# Designing an antibody Fv against a DUF2188 domain-containing protein

Target sequence: MAKYDVYKDGEGDWTIVPEGQKIVAPVDVIAMNGAAAETLADVQRIATTKRAGFEANRTHVKSQAVVNRFGPYELAGTIEV

Starting Fv, with each chain numbered sequentially: VH: QVQLVQSGAEVKKPGSSVKVSCKASGGIISNLAISWVRQAPGQGLEWMGWIIPILGKTNYAQKFQGRVIITADESSNTAYMELNSLKSEDTAVYYCAKGRGEVREDVPVFPTFDFDIWGQGTMVTVSS VL: DIVLTQTPLSLPVSLGDQASISCRSSQSLDPFNPYGALHWYLQKPGQSPKLLIYKVSRRFSGVPDRFSGSGSGTDFTLKISRVEAEDLGVYFCSQATRSLTVTFGAGTKLELK

The predicted pose of the binder on its target:
């Protein structure tokens, strides 16, 4: 099982990174729609029940401008998948 | 503040083509995701396609695939929508619209389609 | 393709009334589609559409707090707590798919009784 840090971004969506990973490009992220997941518990449940979708949506972000566009990022907690 | 100003109204005959322009100011067109949306008289909104010039990519609604060409010209800061083989049912107001935000780098990862700025609309009338 | 079904198609009101507009999607919101959030627009007569609510519940800049959006899954609602004359017009919901195609609901006309 892998651990992830879960951040709420400035748009109200979730940015999920491997545990300990800073949100500084280059960075691998998984995005989750804040309308589909209201709480950290929702994020954990969705990541677990839709694991294939969660893992398939890992995106490598090369640009700090893209990272900054969706900031600030506020740590909400961790999940295990 | 980005603004989108469109070309003027057009009257066209069936079988001809129309090319509507959408000039951006207050921002650089290459850093925008520009969609074209039309509205027939008394009808709802119908998305036609988008261009994201910094990515060099377009996408068209299946209904318009093969008839629509969306382009952008950096030197004039203008996007264009060309619709070919016009029919009377193509009579509509044509809007350009941008998704929220701008990306100044080569790799915009998450363009948005919540259209925050719209052009004023261009009436295209197709009649014999 | 996602179909958005708005109800009602016409909503007659008196000024000061509360109004509620429904948008139902043919598929549940995909949690991994960053484009799949539901948005609301108002089109006043003779004008371009204007963004009111993005991502289900976020009021766009300058939108009065009498507008609120809510919903989850397939069912989404726009509410206006006290209708003012400037709120009259046609309301559209919209959503984008993972294949980056955009769909709109057919619209709800908010009009005086």
């Amino acid at each position: 099982m892998a651990k992830y840090d879960v951040y709420k971004d400035g748009e109200g969506d979730w940015t999920i990174v491997p545990e300990g990973q800073k949100i500084v490009a280059p960075v691998d992220v998984i995005a989750m729609n804040g309308a589909a997941a209201e709480t950290l518990a929702d994020v954990q449940r969705i990541a677990t029940t839709k694991r294939a979708g969660f893992e398939a949506n890992r995106t490598h972000v090369k640009s700090q401008a893209v990272v900054n566009r969706f900031g600030p990022y506020e740590l909400a907690g961790t999940i295990e998948v | 503040q980005v603004q989108l100003v469109q070309s003027g109204a057009e009257v066209k005959k069936p079988g001809s083509s129309v090319k509507v322009s959408c000039k951006a100011s207050g921002g650089i067109i290459s850093n925008l995701a520009i969609s074209w949306v039309r509205q027939a008289p008394g009808q709802g909104l119908e998305w036609m396609g988008w261009i994201i010039p910094i990515l060099g990519k377009t996408n068209y609604a299946q209904k318009f695939q093969g008839r629509v060409i969306i382009t952008a010209d950096e030197s004039s800061n203008t996007a264009y929508m060309e619709l070919n083989s016009l029919k009377s049912e193509d009579t509509a107001v044509y809007y350009c619209a941008k998704g929220r935000g701008e990306v100044r780098e080569d790799v915009p990862v998450f363009p948005t389609f919540d259209f925050d700025i719209w052009g004023q609309g261009t009436m295209v009338t197709v009649s014999s | 393709d996602i179909v958005l079904t708005q109800t009602p198609l016409s909503l007659p009101v008196s000024l000061g009334d509360q109004a509620s507009i429904s948008c139902r999607s043919s598929q549940s919101l995909d949690p991994f589609n960053p484009y799949g959030a539901l948005h609301w627009y108002l089109q006043k007569p003779g004008q371009s559409p204007k963004l009111l609510i993005y991502k289900v519940s976020r009021r766009f800049s300058g939108v009065p707090d009498r507008f609120s959006g809510s919903g989850s899954g397939t069912d989404f609602t726009l509410k206006i707590s006290r209708v003012e004359a400037e709120d009259l017009g046609v309301y559209f919901c919209s959503q984008a798919t993972r294949s980056l195609t955009v769909t709109f609901g057919a619209g709800t006309k908010l009009e005086l009784k």

All structures and binding outcomes here are computational predictions, with no experiments behind them.

## Candidate 1

Light Leu29 to Val and light Ala37 to Ser, both in CDR-L1, were predicted to be strongly beneficial. The starting Fv had no reliable placement on the target. Now Val29 rested against target Asn33, Ala35 and Ala36, while Ser37 grazed Asn33 and Ala35. A compact side chain may suit this alanine-bearing loop, although neither substitution was tested alone. This design became the reference.

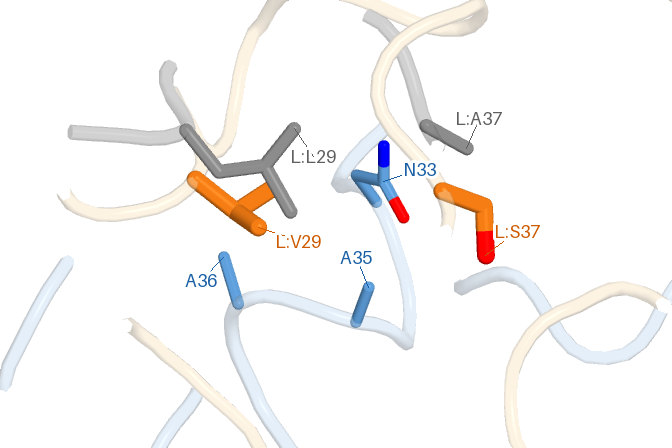
Light Leu29 to Val and Ala37 to Ser beside target Asn33, Ala35 and Ala36, with old side chains gray, new ones orange and target residues blue. In every panel, a dashed line is a polar contact in that particular model; the text follows the consensus of the predictions, so the two can differ.

## Candidate 2

Light Lys55 to Tyr and light Arg58 to Tyr, in CDR-L2, ranked far lower and were dropped. Lys55 had formed salt bridges with target Glu11 and Asp13, and Arg58 had lain against Glu11 while hydrogen bonding to the target Gly10 backbone. The variant could not be placed with confidence, plausibly because neutral rings cannot supply the positive charge this acidic patch favors.

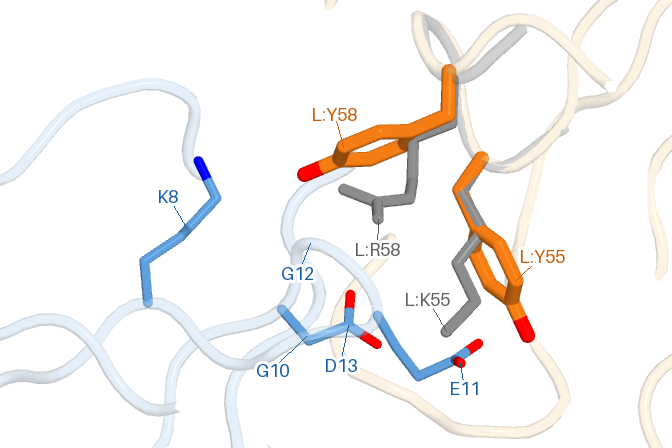
Light Lys55 to Tyr and Arg58 to Tyr, overlaid on the reference pose near target Gly10, Glu11 and Asp13.

## Candidate 3

With light Val29 to Asp and light Gly36 to Ser, predicted binding was much weaker, so the reference stood. Asp29 only brushed target Ala36, giving up most of valine's packing, and Ser36 stayed as marginal to target Asn33 as glycine had been. Neighboring contacts rearranged, and heavy Val107 left target Ala65. A carboxylate facing alanine methyl groups is the likelier culprit, though it was not isolated.

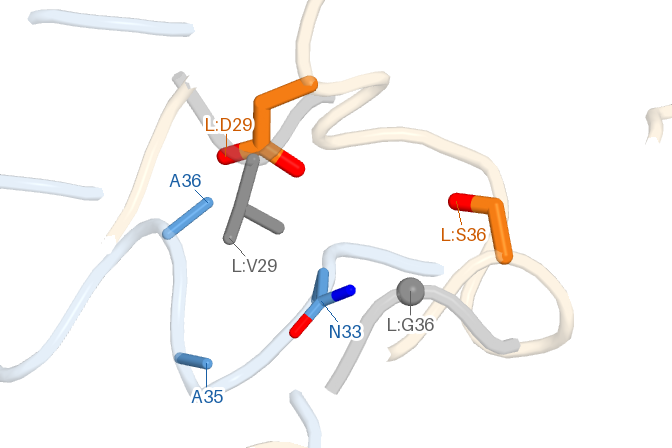
Light Val29 to Asp and Gly36 to Ser near target Asn33, Ala35 and Ala36.

## Candidate 4

Heavy Ile52 to Leu, light Val29 to Asp and light Pro31 to Asp gave a design far less likely to bind, by the model, and none was kept. No dependable pose remained. Heavy Ile52, in CDR-H2, had made no consistent contact, but light Pro31 had touched target Ala36 and Ile46 and shared a main-chain hydrogen bond with target Asn33. The two aspartates probably put charge where the surface preferred hydrocarbon.

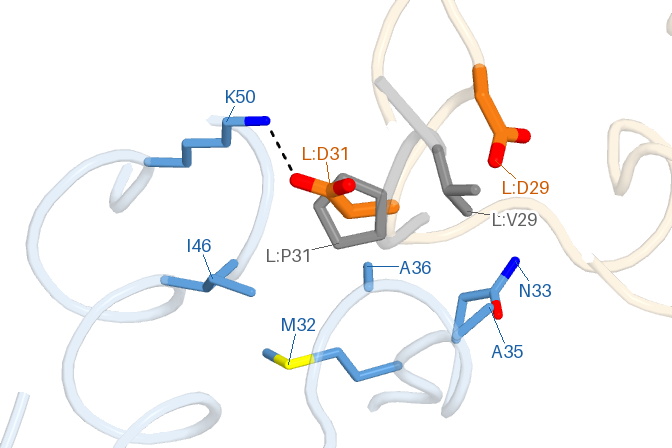
Light Val29 to Asp and Pro31 to Asp with target Asn33, Ala35, Ala36 and Ile46.

## Candidate 5

Heavy Gly99 to Pro ranked higher and became the reference. Neither residue at this CDR-H3 position made lasting contact with the target, so contacts do not explain the gain. Proline restricts the backbone far more than glycine and may have steadied the long loop.

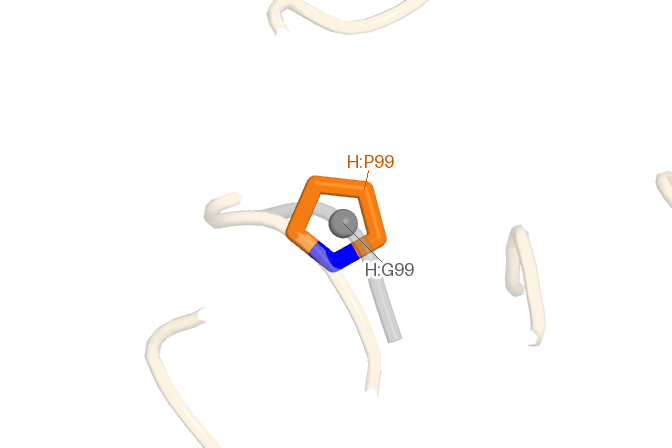
Heavy Gly99 to Pro, with no target residue close enough to draw.

## Candidate 6

Light Phe32 to Leu was predicted to be strongly deleterious and was discarded. The CDR-L1 ring had nestled among target Met32, Lys50 and the helical residues Gly53, Phe54 and Asn57. Leucine reached much the same site, adding Ile46 and bonding to Asn57 through its backbone, while light Val29 lost target Ala35. Those changes hardly account for so large a drop. A flat ring may simply fit better over the space left by Gly53.

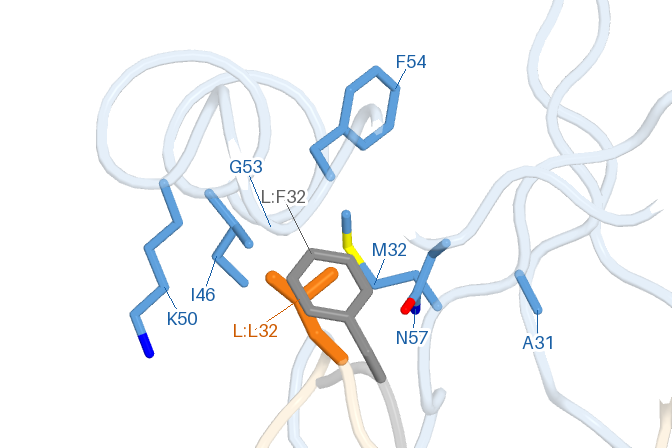
Light Phe32 to Leu among target Met32, Ile46, Lys50, Gly53, Phe54 and Asn57.

## Candidate 7

Heavy Asp106 to Thr, in CDR-H3, was expected to give a weaker binder and was not retained. Aspartate had only skimmed target Ser63 and Ala65, and threonine made no regular contact. So small a contact change leaves the cause unclear, though loop shape could be involved.

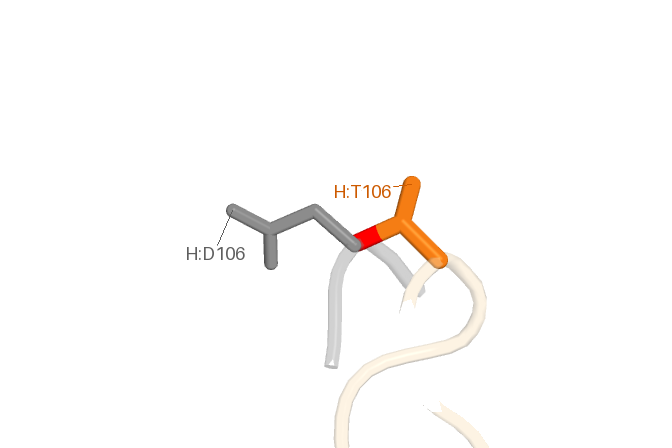
Heavy Asp106 to Thr, with the old binder overlaid on the new pose and no target residue near enough to show.

## Candidate 8

Heavy Val109 to Ile, heavy Pro111 to Leu and light Gly36 to Thr were together predicted to be beneficial, and all entered the reference. The pose shifted. Heavy Val109 had touched target Phe70, whereas Ile109 met the strand residues Ala31 and Thr59. Heavy position 111 stayed out of contact, and light Thr36 turned a glancing approach to target Asn33 into a hydrogen bond.

Heavy Arg100 and Glu105 gained hydrogen bonds to target Arg69 and the Lys62 backbone, respectively, while light Pro31 left target Ala36 and Ile46. With so much moving, no single substitution can take the credit.

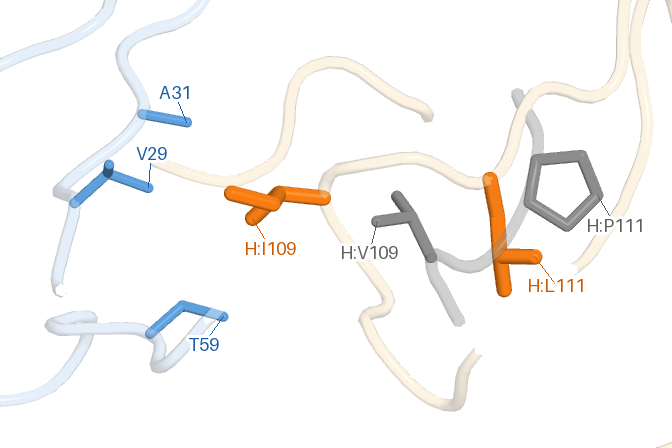
Heavy Val109 to Ile and Pro111 to Leu near target Val29, Ala31 and Thr59, with the old binder overlaid on the new pose.

## Candidate 9

Light Asp30 to Phe ranked much lower, leaving the reference unchanged. Asp30 had bonded to target Asn33 through its backbone, but Phe30 had no persistent contact. The pose moved, separating heavy Ile109 from target Ala31 and Thr59, and light Pro31 from target Lys50. Since the lost bond came from the main chain, the bulky ring may have acted by disturbing how CDR-L1 sat.

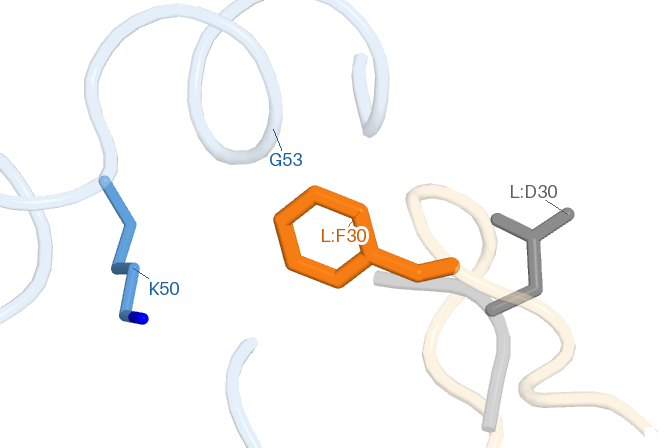
Light Asp30 to Phe near target Lys50 and Gly53, with the old binder overlaid on the new pose.

## Candidate 10

Heavy Asn31 to Thr and heavy Glu105 to Pro made predicted binding much weaker, and both were set aside. Position 31, in CDR-H1, was away from the target either way. Glu105, in CDR-H3, had hydrogen bonded to the backbone of target Lys62 and Ser63 and leaned on Val66. Proline, which lacks glutamate's reach and carboxylate, kept none of this, and heavy Phe110 also lost target Val61 and Val66. That points toward position 105, without isolating it.

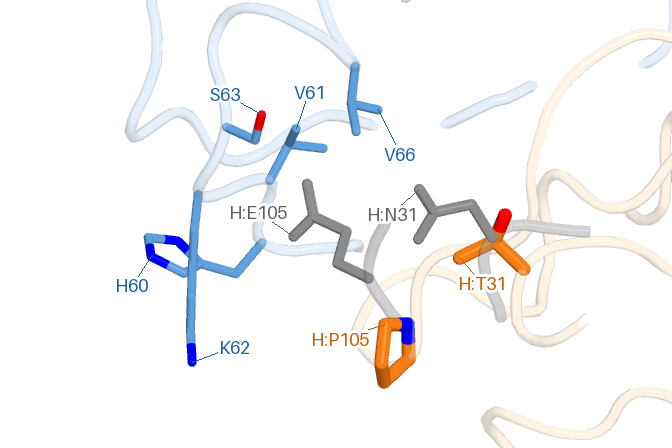
Heavy Glu105 to Pro and Asn31 to Thr, shown with target Val61, Lys62, Ser63 and Val66.

## Candidate 11

Heavy Ile29 to Phe with light Pro34 to Leu was far less likely to bind, by the model, and the reference stayed. The complex had no trustworthy pose. Light Pro34 had sat against target Asp13, Ala31 and Asn33, and its ring may have held CDR-L1 in shape. Heavy Ile29 had no stable target contact, but a larger residue there could have disturbed CDR-H1.

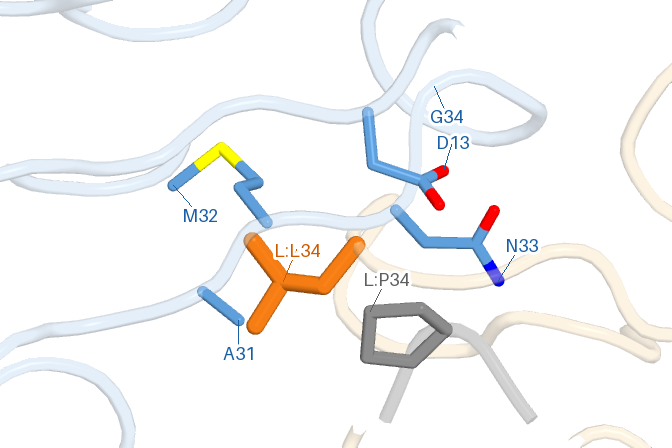
Light Pro34 to Leu, overlaid on the reference pose near target Asp13, Ala31 and Asn33.

## Candidate 12

Light Pro34 to Lys and light Arg58 to Asn ranked far lower and were rejected. Again the model found no convincing placement. Lysine might have paired with target Asp13, but it lacks proline's rigidity, and asparagine is shorter than the arginine that reached target Gly10 and Glu11, as well as uncharged. Either change could have been responsible.

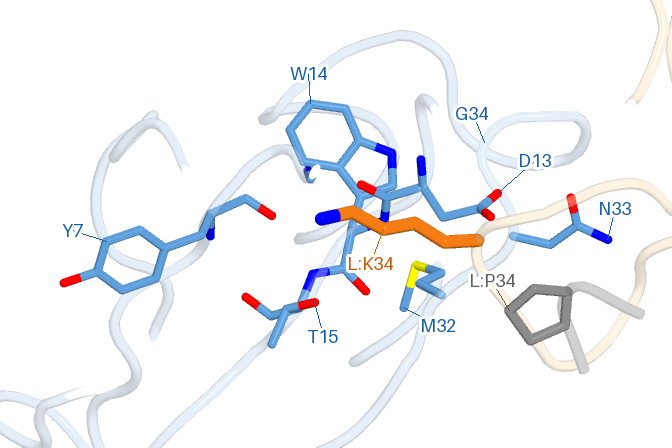
Light Pro34 to Lys, overlaid on the reference pose near target Asp9, Asp13, Trp14 and Asn33.

## Candidate 13

Heavy Arg104 to Val and light Asn33 to Val were expected to give a stronger binder, which became the reference. In CDR-H3, Arg104 had rested on target Val66, while valine only brushed Ser63, Ala65 and Val66. Light Val33 preserved the bond from its backbone to target Asn33, suggesting that the asparagine side chain was dispensable.

The gain may have been indirect. Heavy Glu105 picked up target Val61, heavy Phe110 reached target Val29, and light Arg98 hydrogen bonded to target Asn57, although heavy Ile109 lost target Ala31.

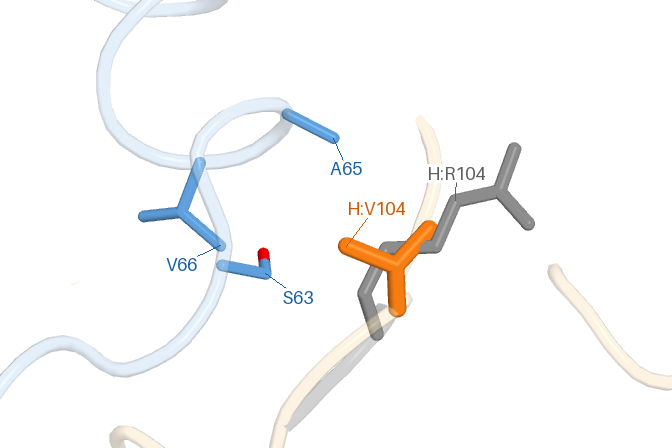
Heavy Arg104 to Val beside target Ser63, Ala65 and Val66.

## Candidate 14

Light Phe32 to Ile plus light Lys55 to Phe was predicted to be highly deleterious and went no further. No credible pose survived. The pair removed both the ring against the target's Gly53 helix and the charge that paired with target Glu11 and Asp13. Both positions had featured in earlier large drops, so both may have contributed.

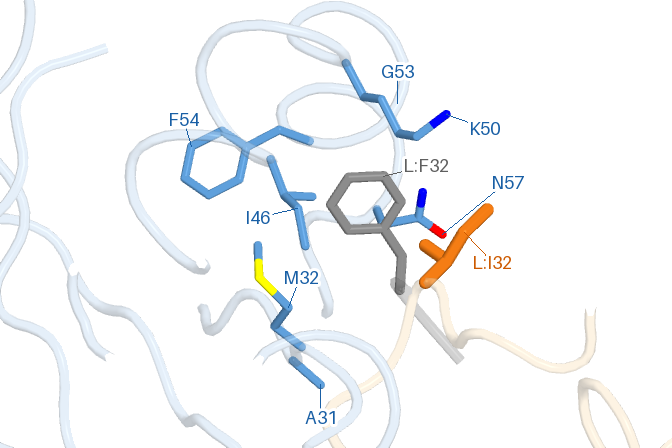
Light Phe32 to Ile, overlaid on the reference pose near target Met32, Gly53, Phe54 and Asn57.

## Candidate 15

Light Pro34 to Tyr and light Arg58 to Thr ranked much lower, so neither was adopted. Tyr34 kept proline's contacts with target Asp13 and Ala31, added Met32 and Asn33, and hydrogen bonded to the target Trp14 backbone. However, Thr58 lost arginine's hold on target Gly10 and Glu11, and light Asp30 lost its bond to target Asn33. The added contacts apparently could not make up for losing the arginine, the proline or both.

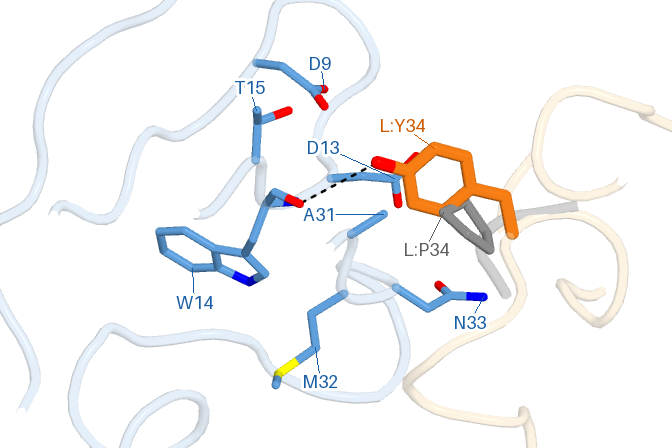
Light Pro34 to Tyr with target Asp13, Trp14, Ala31, Met32 and Asn33.

## Candidate 16

For heavy Phe110 to Pro, predicted binding was weaker, and phenylalanine was retained. This CDR-H3 ring had covered a hydrophobic patch formed by target Val29, Ala31, Val61, Val66 and Phe70, whereas proline merely grazed Phe70. Heavy Arg100 and Glu105 also lost their bonds to target Arg69 and Lys62. Proline was probably too small for the patch and may have reshaped the loop.

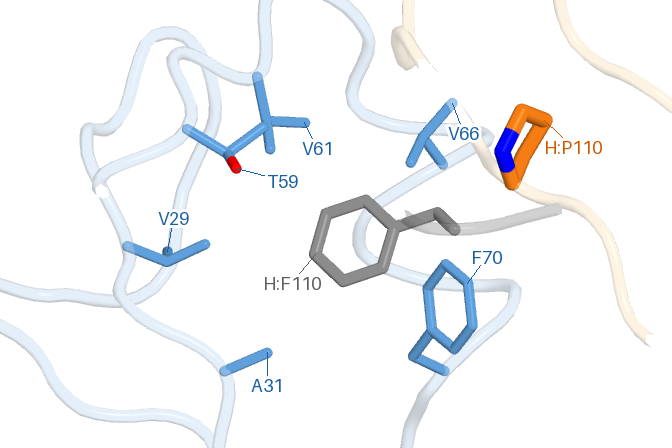
Heavy Phe110 to Pro facing target Val29, Ala31, Val61, Val66 and Phe70.

## Candidate 17

Heavy Ile109 to Met, light Pro31 to Leu and light Phe32 to Ile were expected to give a far weaker binder and were not kept. Heavy Met109 still met target Thr59, and light Leu31 preserved the main-chain bond to target Asn33 while trading Lys50 for Ala36. Light Ile32 lost target Met32, Ile46 and Lys50, and light Arg98 lost its bond to target Asn57. The missing ring is the leading suspect, given Candidate 6.

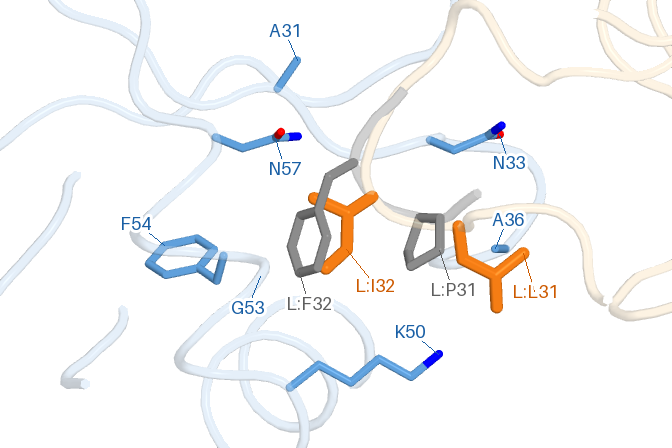
Light Phe32 to Ile and Pro31 to Leu near target Asn33, Ala36, Lys50, Gly53, Phe54 and Asn57.

## The final design

Candidate 13 was the best overall, ranking far higher than the start with a confidently predicted interface. It carried heavy Pro99, Val104, Ile109 and Leu111, and light Val29, Val33, Thr36 and Ser37.

Final sequence: VH: QVQLVQSGAEVKKPGSSVKVSCKASGGIISNLAISWVRQAPGQGLEWMGWIIPILGKTNYAQKFQGRVIITADESSNTAYMELNSLKSEDTAVYYCAKPRGEVVEDVPIFLTFDFDIWGQGTMVTVSS VL: DIVLTQTPLSLPVSLGDQASISCRSSQSVDPFVPYTSLHWYLQKPGQSPKLLIYKVSRRFSGVPDRFSGSGSGTDFTLKISRVEAEDLGVYFCSQATRSLTVTFGAGTKLELK

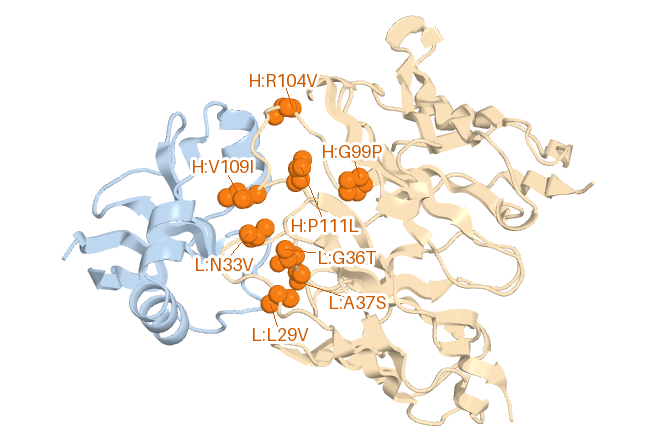
The whole final complex, with the target pale blue, the binder pale orange and side chains that differ from the start as orange spheres.

## What this target wants from a binder

The predictions favor two aromatic anchors: light Phe32 against the helix bearing target Gly53 and Phe54, and heavy Phe110 on the hydrophobic patch around target Val61, Val66 and Phe70. Replacing either alone weakened predicted binding, greatly so for light Phe32.

They also favor a CDR-L1 shaped to hydrogen bond with target Asn33, through the backbone of light residues 30, 31 and 33 and through light Thr36. That loop did best with compact, nonpolar Val29, with Asp30, and with prolines at 31 and 34.

Long, positive side chains at light 55 and 58 appear to suit the acidic patch at target Glu11 and Asp13, supported by a salt bridge from heavy Arg100 to Glu11. Heavy Glu105 supplies acceptors for the target Lys62 and Ser63 backbone, and heavy Pro99 helped without direct contact.

The predictions argue against aliphatic replacements for light Phe32, a bulky ring at light 30 and threonine at heavy 106. Aspartate at light 29 or 31, neutral residues at light 55 or 58, replacing light Pro34 and proline at heavy 105 also look best avoided, though these were seen only in combination with other substitutions.